# Side-chain replacements in a minibinder against ketosteroid isomerase

Target, ketosteroid isomerase: MIQMHQDLLAKAYAAFNTRNIDAALAVMHPDIEWANLMQGGHVHGHEAVRDYWTHQWSIINPHVEPKKFQLDETGQIAVDVHLVVRDLDGNVMEDRMVQHIYIIKDDLIQRMDIKES

Starting binder: SEQLRREVESLYEQVIAALKELLARTGDPKYSKMMIPVAYLLGFSKREDSMENAKRYFQNFLAKLQKELQ

Structure prediction before any mutation:
């Protein structure tokens, strides 16, 4: 169970890191709730995620490397992520560990929350 | 710490001021575009280690901008 969803999440991270929006949305539920790192709250639905990421990538260059996947006691999946954010000239702005918390519905990502570790 | 937060905010203000001066002197829109990620970095810096990263980034960037202002 967790291994199958781990593969799903790994696809999402790979798609994000290669800026392949269509591949990332293909593993997301139509009702996706994706945490808005830049303004707080969540963006809702495929079009909002596309707009949010397109804007984000126009001003910063993030890279997200999943390190550990863990099923929590509520049935949600916690992922320890190494986050490196660079400016568009390549200078490091942020380099730290964060935790992403996922809800999977119908074998698709339905929600992502960011938890500061 | 309170002191680190003040240092980060002071460096931020100096970076923005330098970018505004370079924009005014050159008319190059890249200096206006650079202000956006600088503002987001300040907003990200809520944890101590995030503030240290922001401090390092702003110090290095300010030094580069000051060299251009010569």
């Amino acid at each position: 169970m967790i291994q199958m969803h781990q593969d799903l999440l790994a696809k999402a991270y790979a798609a994000f890191n290669t800026r392949n929006i269509d591949a990332a949305l293909a593993v997301m539920h139509p009702d996706i709730e994706w945490a808005n790192l830049m303004q707080g709250g969540h963006v809702h639905g495929h079009e909002a995620v596309r707009d949010y990421w397109t804007h984000q990538w126009s001003i910063i260059n993030p890279h997200v490397e999943p390190k550990k996947f863990q099923l929590d006691e509520t049935g949600q999946i916690a992922v320890d992520v190494h986050l490196v954010v660079r400016d568009l000239d390549g200078n490091v702005m942020e380099d730290r560990m964060v935790q992403h918390i996922y809800i999977i519905k119908d074998d698709l990502i339905q929600r992502m929350d960011i938890k500061e570790s | 710490s309170e002191q680190l937060r003040r240092e980060v905010e002071s460096l931020y203000e100096q970076v923005i001021a330098a970018l505004k001066e370079l924009l005014a002197r050159t008319g190059d829109p890249k200096y206006s575009k650079m202000m956006i990620p600088v503002a987001y970095l300040l907003g990200f810096s809520k944890r101590e280690d995030s503030m240290e990263n922001a401090k390092r980034y702003f110090q290095n960037f300010l030094a580069k901008l000051q060299k251009e202002l010569q």

All structures and outcomes here are computed predictions, and none has been checked by experiment.

1. Mutant Tyr40Val, assessed against the target, shows essentially no change in predicted affinity. In binder helix 2, Tyr40 rests against target Met38 and Ile59, whereas the smaller valine only grazes Ile59 and Met93. New contacts, from binder Phe44 to target Val85 and binder Arg47 to target Arg96, may compensate. The starting design remains the running best.

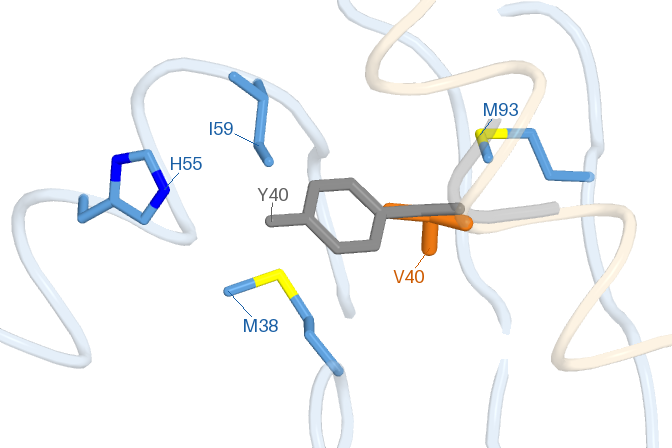
Tyr40Val beside target Met38, His55, Ile59 and Met93, with the old side chain gray, the new one orange and target residues blue. In every panel, a dashed line is a polar contact in that particular model; the text counts only contacts that most of the models share.

2. Here Arg47Asn with Glu68Leu keeps predicted binding about steady. The binder's loop arginine touches target Glu116 and hydrogen-bonds to the Ser117 backbone, but sits near the target's positive Arg96. Asparagine gives up most of that contact along with the repulsion, and the effects may cancel. Position 68, in helix 3, has no lasting target contact either way. Neither replacement is kept.

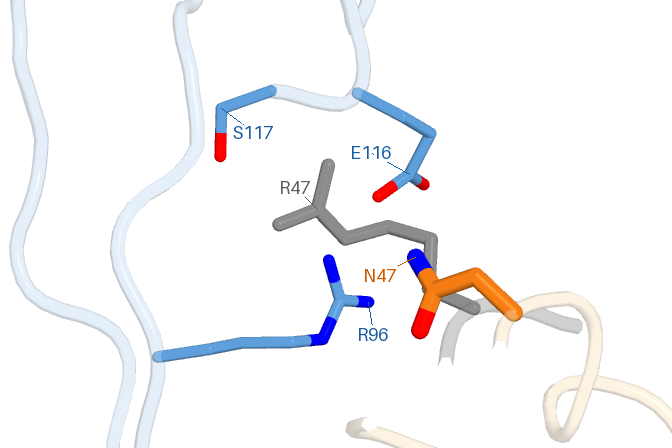
Arg47Asn with target Arg96, Glu116 and Ser117.

3. Upon Tyr40Val and Ser50Ala, the complex is predicted to form less readily, and the pair is dropped. No reliable binding geometry emerges. Since Tyr40Val alone is neutral, suspicion falls on Ser50Ala, at least in this combination: alanine lacks the hydroxyl through which this helix 3 serine hydrogen-bonds to target Glu94 and Arg96.

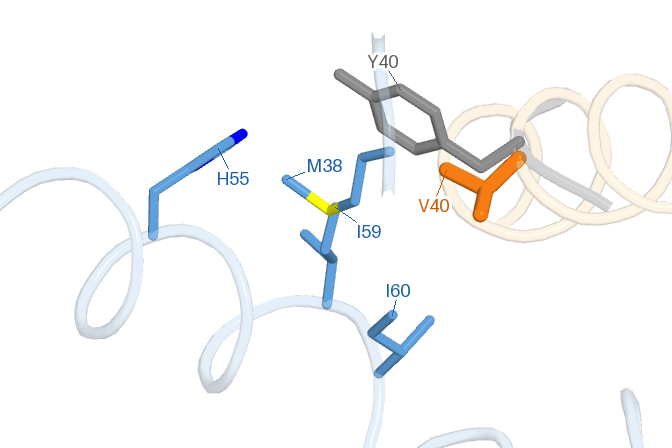
Tyr40Val with target Met38, His55, Ile59 and Ile60.

4. Once Leu41Met is introduced, the modelled interaction persists much as before. Both side chains reach from helix 2 to Met93 on a target strand, suggesting that either nonpolar group serves. Binder Ser50 loses its hydrogen bond to target Arg96 at no evident cost. Leucine stays.

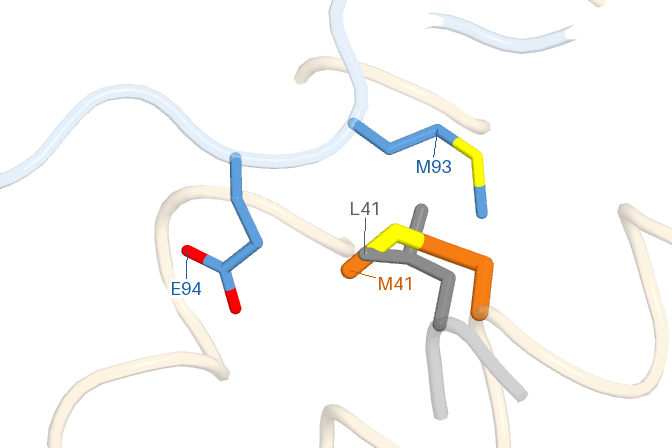
Leu41Met beside target Met93 and Glu94.

5. The expectation is that Pro37Val with Leu41Trp weakens binding. Both original helix 2 residues lie against target Met93, and the mutant cannot be placed with confidence. Tryptophan may be too bulky here, although its effect cannot be separated from that of the valine. Both are discarded.

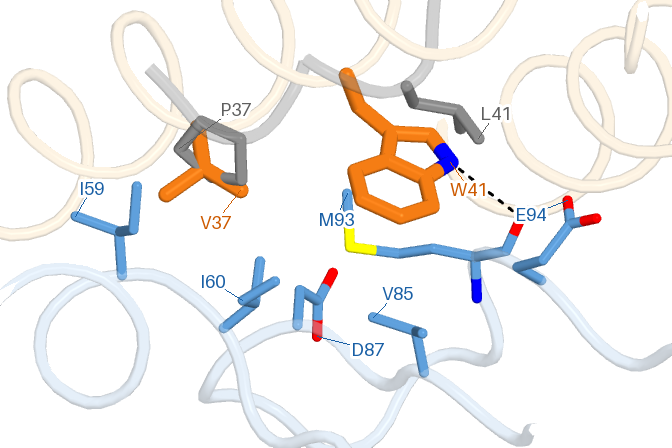
Pro37Val and Leu41Trp among target Ile59, Ile60, Val85, Asp87, Met93 and Glu94.

6. The binder bearing Leu41Val and Asn53Met is predicted to perform like the running best. Valine still reaches target Met93. In helix 3, Asn53 only brushes the target, while methionine lies along its Val92, Glu94 and Asp95. The added contact brings no clear net benefit, and the running best is unchanged.

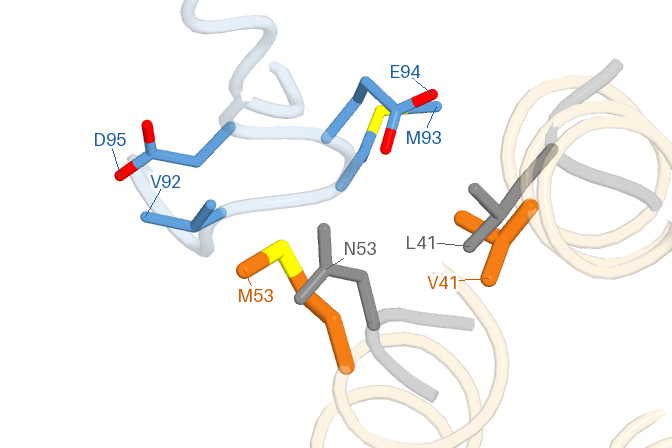
Leu41Val and Asn53Met with target Val92, Met93, Glu94 and Asp95.

7. The mutant with Tyr40Arg and Asn53Gln shows a gain in predicted affinity. Arg40 lies against the target loop at Leu37 and Met38, hydrogen-bonds to the Leu37 backbone and forms a salt bridge with Glu94, despite the nearby Arg96. Gln53, one carbon longer than asparagine, hydrogen-bonds to the backbone of target Asp95. Elsewhere, binder Pro37 meets target Ile60, and binder Lys64 pairs with target Asp89. Either replacement could be responsible, and both enter the running best.

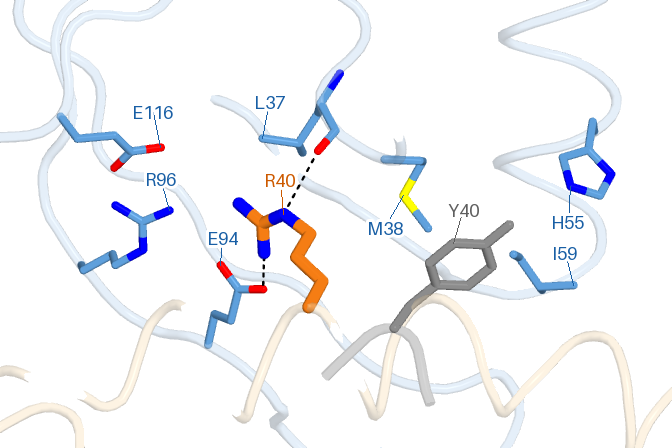
Tyr40Arg with target residues including Leu37, Met38, Glu94 and Arg96.

8. Here Pro37Ala sharply lowers predicted binding and is not kept. The proline ring nestles among target Ile59, Ile60 and Met93, while the alanine mutant has no dependable placement. Losing nonpolar contact may matter in this particular binder, although exchanging proline can also alter the helix itself.

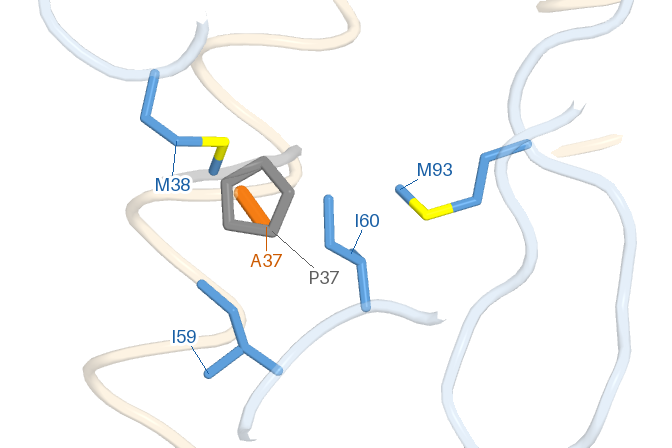
Pro37Ala, laid onto the earlier design's pose, with target Met38, Ile59, Ile60 and Met93.

9. Upon Lys33Leu and Tyr57His, the complex is expected to form far less readily. Lys33, in helix 2, touches target Ile59. Tyr57, in helix 3, hydrogen-bonds to target Asp87 and covers Asn91, Val92 and Met93. The shorter histidine may be unable to do both jobs, but the mutant's geometry is uncertain and Lys33Leu may share the blame. Neither is retained.

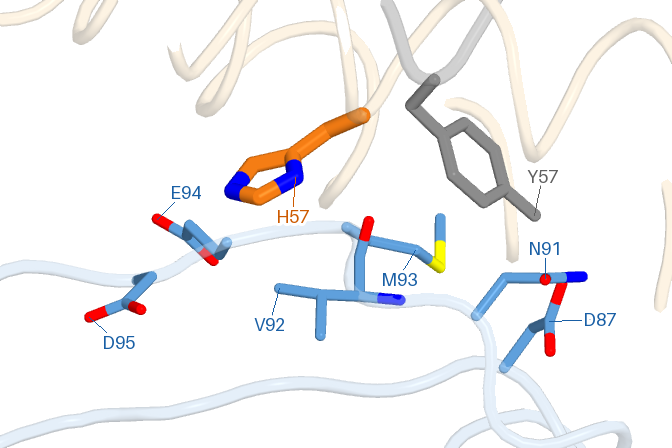
Tyr57His with target residues including Asp87, Asn91, Val92 and Met93.

10. Once Pro37Tyr and Arg40Trp are introduced, the computed interaction weakens. Tyr37 meets target Ile59, Asp87 and Met93, and Trp40 spreads over target Leu37, Met38, Ile60, Val85 and Met93. However, the binder shifts, and the salt bridges and backbone hydrogen bonds to target Glu94, Asp89, Leu37 and Ser117 disappear. The large rings seem to gain contact at the expense of overall fit, and both are dropped.

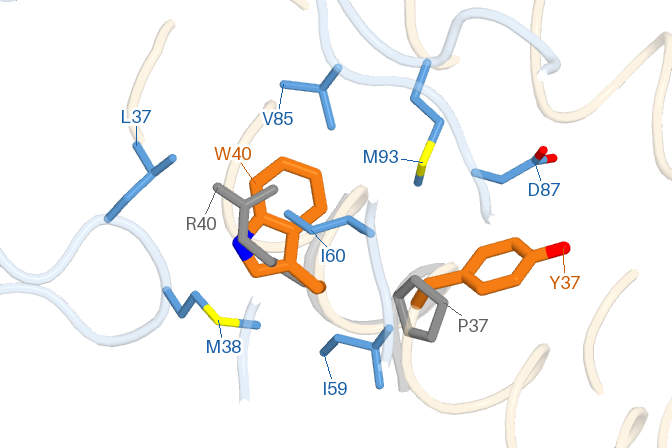
Pro37Tyr and Arg40Trp, with the old binder laid onto the new pose, near target Leu37, Met38, Ile59 and Met93.

11. The prediction is that Ile36Glu greatly weakens binding. Ile36, in helix 2, only skims target Met38 and His55, and the mutant yields no trustworthy arrangement. Such light contacts do not explain so large a loss. The running best stands.

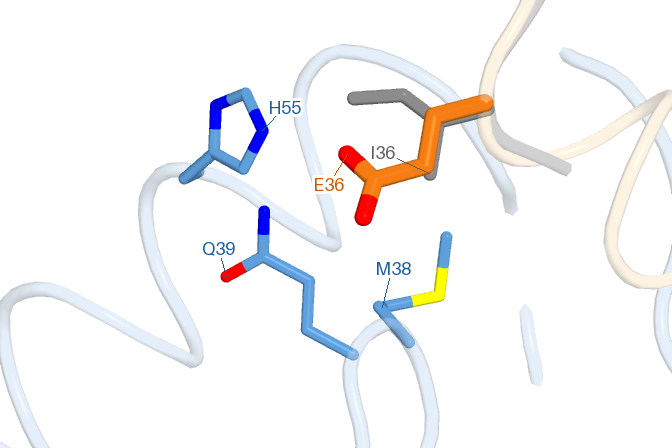
Ile36Glu, laid onto the earlier design's pose, with target Met38, Gln39 and His55.

12. The binder bearing Arg40Ala and Leu41Tyr is predicted to fall far short of the running best. Its position on the target is unresolved. Alanine cannot supply arginine's bonds to target Leu37 and Glu94, and tyrosine may crowd target Met93, as suspected for tryptophan in mutant 5. The effects cannot be separated, and neither replacement is kept.

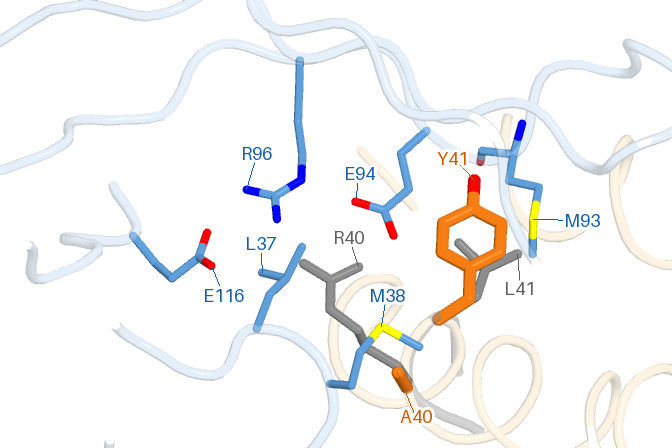
Arg40Ala and Leu41Tyr, laid onto the earlier design's pose, near target Leu37, Met38, Met93 and Glu94.

13. The mutant with Arg40Lys and Phe44Pro shows a large loss in predicted affinity and is set aside. No convincing complex is found. Lysine keeps the charge but lacks arginine's broad hydrogen-bonding group. Proline removes the ring that lies against target Glu94 and Arg96 and, having no backbone amide hydrogen, may distort helix 2.

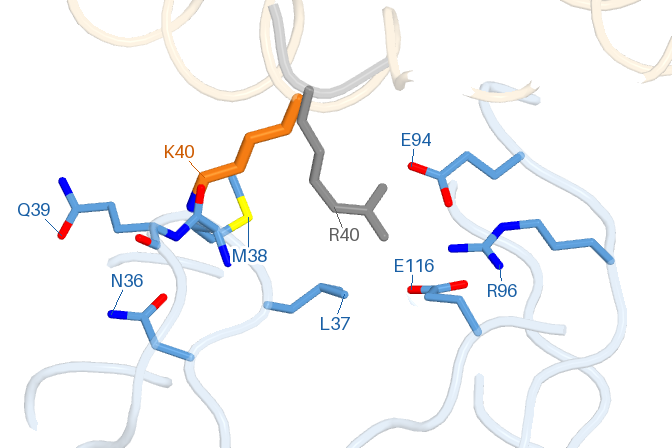
Arg40Lys, laid onto the earlier design's pose, near target Leu37, Met38, Glu94 and Arg96.

14. Here Arg40Val with Gln53Tyr lowers modelled binding steeply. The mutant, which cannot be positioned reliably, exchanges the side chains that hydrogen-bond to the target backbone at Leu37 and Asp95. Valine is tolerated in mutant 1, so the loss may reflect surrendering the gains of mutant 7, a poorly fitting Tyr53, or both. The pair is rejected.

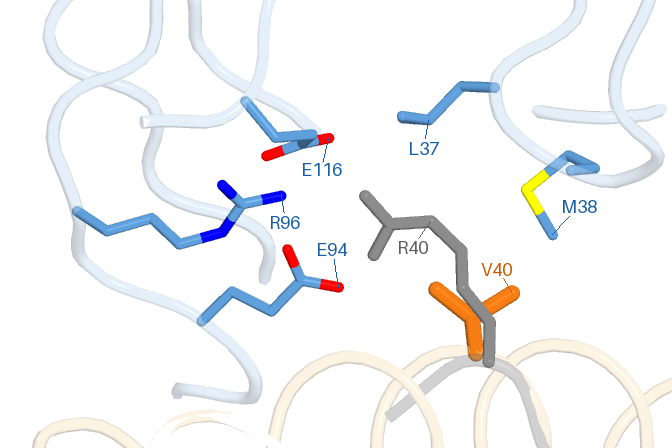
Arg40Val, laid onto the earlier design's pose, with target Leu37, Met38, Glu94, Arg96 and Glu116.

15. Upon Arg40Tyr and Gln53Arg, the complex is computed to form much less readily, with no well-defined geometry. This mutant is simply the starting binder with arginine at position 53, which makes Arg53 the likelier culprit. A longer, charged side chain may be unable to reproduce glutamine's bond to the backbone of target Asp95. The running best is unchanged.

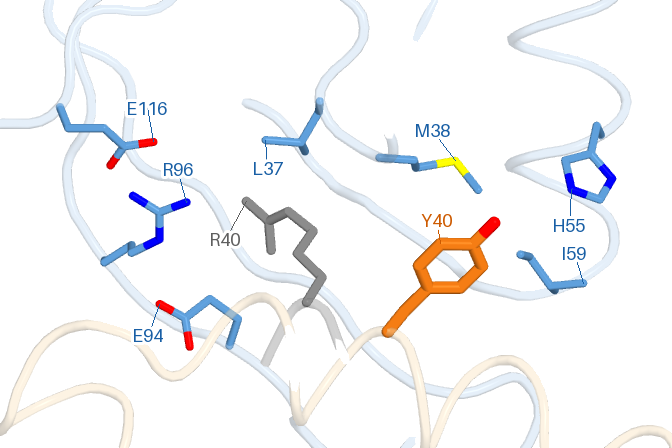
Arg40Tyr with target residues including Leu37, Met38, Ile59 and Glu94.

16. Once Ile36Glu and Phe44Gln are introduced, the predicted interaction strengthens. Glu36 hydrogen-bonds to target His55 and rests against Met38 and Ile59. Gln44 hydrogen-bonds to target Arg96, and its amide plausibly suits that charged patch better than a phenyl ring does. Because Ile36Glu alone fares so poorly in mutant 11, Phe44Gln makes the difference in this pairing, though its effect without Glu36 is unknown. Both are carried forward.

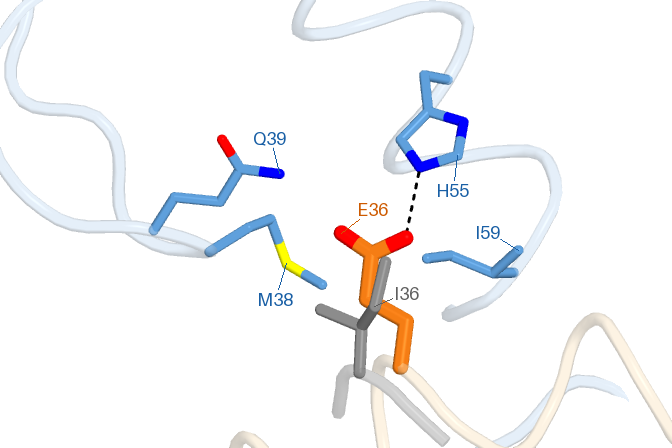
Ile36Glu with target Met38, Gln39, His55 and Ile59.

17. The expectation is that Arg40Tyr strengthens binding. Tyrosine keeps contact with target Leu37 and Met38, adds Ile60, and exchanges the Glu94 salt bridge for a hydrogen bond. A neutral ring tipped with a hydroxyl appears to suit this mixed surface while sparing position 40 the repulsion from target Arg96. The result also adds to the case against Arg53 in mutant 15, although the background differs. Tyr40 joins the running best.

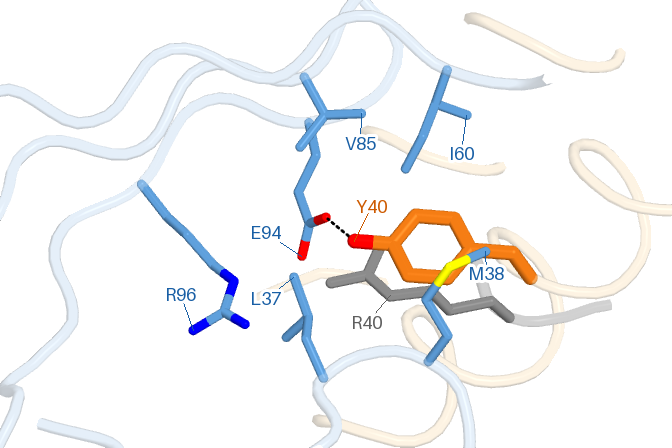
Arg40Tyr with target Leu37, Met38, Ile60, Val85, Glu94 and Arg96.

18. The binder bearing Lys64Leu is predicted to underperform the running best by a wide margin. Lys64, in helix 3, has no persistent target contact in the running best, and the mutant has no secure placement, so the contacts leave this unexplained. The lysine does reach target Asp89 or Asn91 in other mutants, hinting at a polar role. It stays.

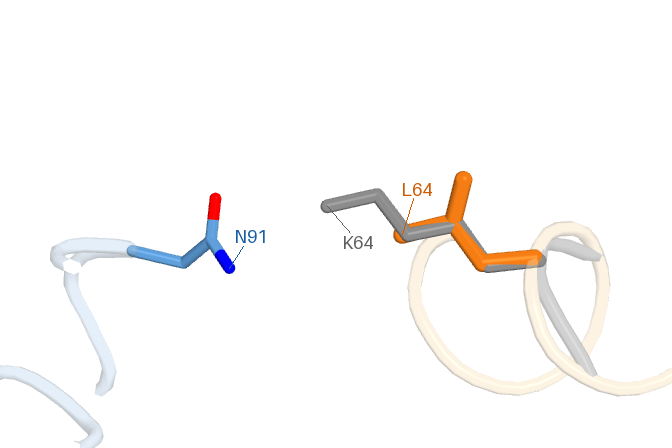
Lys64Leu, laid onto the earlier design's pose, with target Asn91.

19. Mutant Pro37Ala, assessed against the target, shows a gain in predicted affinity and is kept. Proline rests on target Ile59, whereas alanine only grazes Ile59, Ile60 and Met93. Binder Lys33 now leans on Ile59, and binder Glu36 sits less closely against target His55. These shifts do not clearly explain the reversal from mutant 8. Perhaps alanine's preference for helices pays off only with the present residues at binder positions 36, 40 and 44.

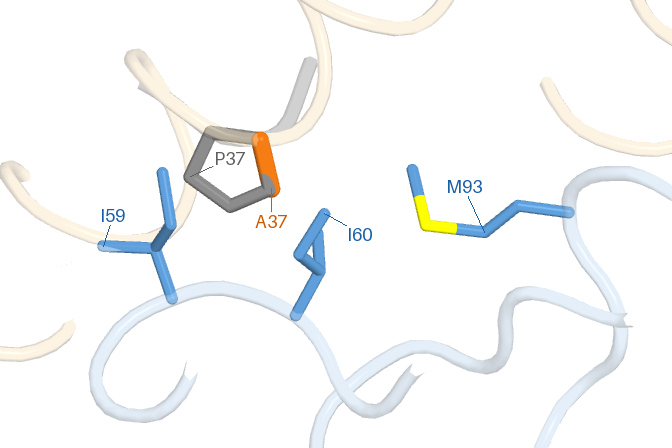
Pro37Ala with target Ile59, Ile60 and Met93.

The best design overall is mutant 19, which is predicted to bind far better than the start. It carries Ile36Glu, Pro37Ala, Phe44Gln and Asn53Gln, with the original tyrosine back at position 40.

Final binder: SEQLRREVESLYEQVIAALKELLARTGDPKYSKMMEAVAYLLGQSKREDSMEQAKRYFQNFLAKLQKELQ

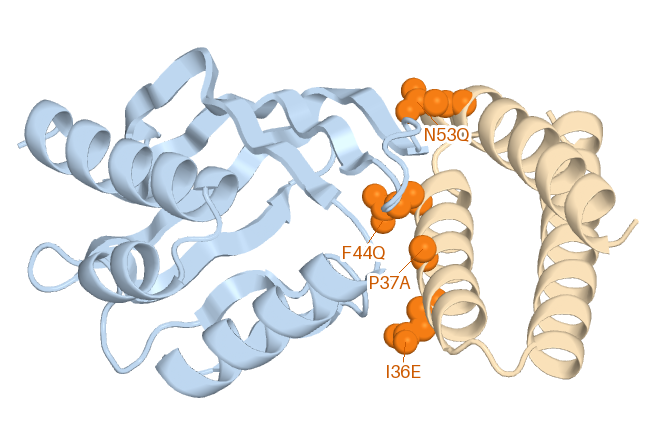
The whole final complex, with the target pale blue, the binder pale orange and side chains that differ from the start as orange spheres.

Against this target, the predictions favor covering nonpolar patches while hydrogen-bonding to their polar neighbors. Tyrosine does both: binder Tyr40 covers target Leu37, Met38 and Ile60 while bonding to Glu94, and binder Tyr57 covers target Val92 and Met93 while bonding to Asp87. At binder position 41, a moderately sized nonpolar residue suits target Met93.

Around these, the favored binder residues are polar: Glu36 for target His55, provided Gln44 accompanies it beside target Glu94, Gln53 for the backbone of target Asp95, and Lys64 for target Asn91. Binder Lys33 rests on target Ile59, and Arg47 forms salt bridges with target Glu94 and Glu116, although it appears dispensable in the starting design.

The predictions disfavor mutants with large rings at binder positions 37 or 41, proline at 44, tyrosine or arginine at 53, or histidine at 57, though each was seen only alongside another replacement. Position 37 does best with a compact side chain, and whether that is proline or alanine depends on the rest of helix 2.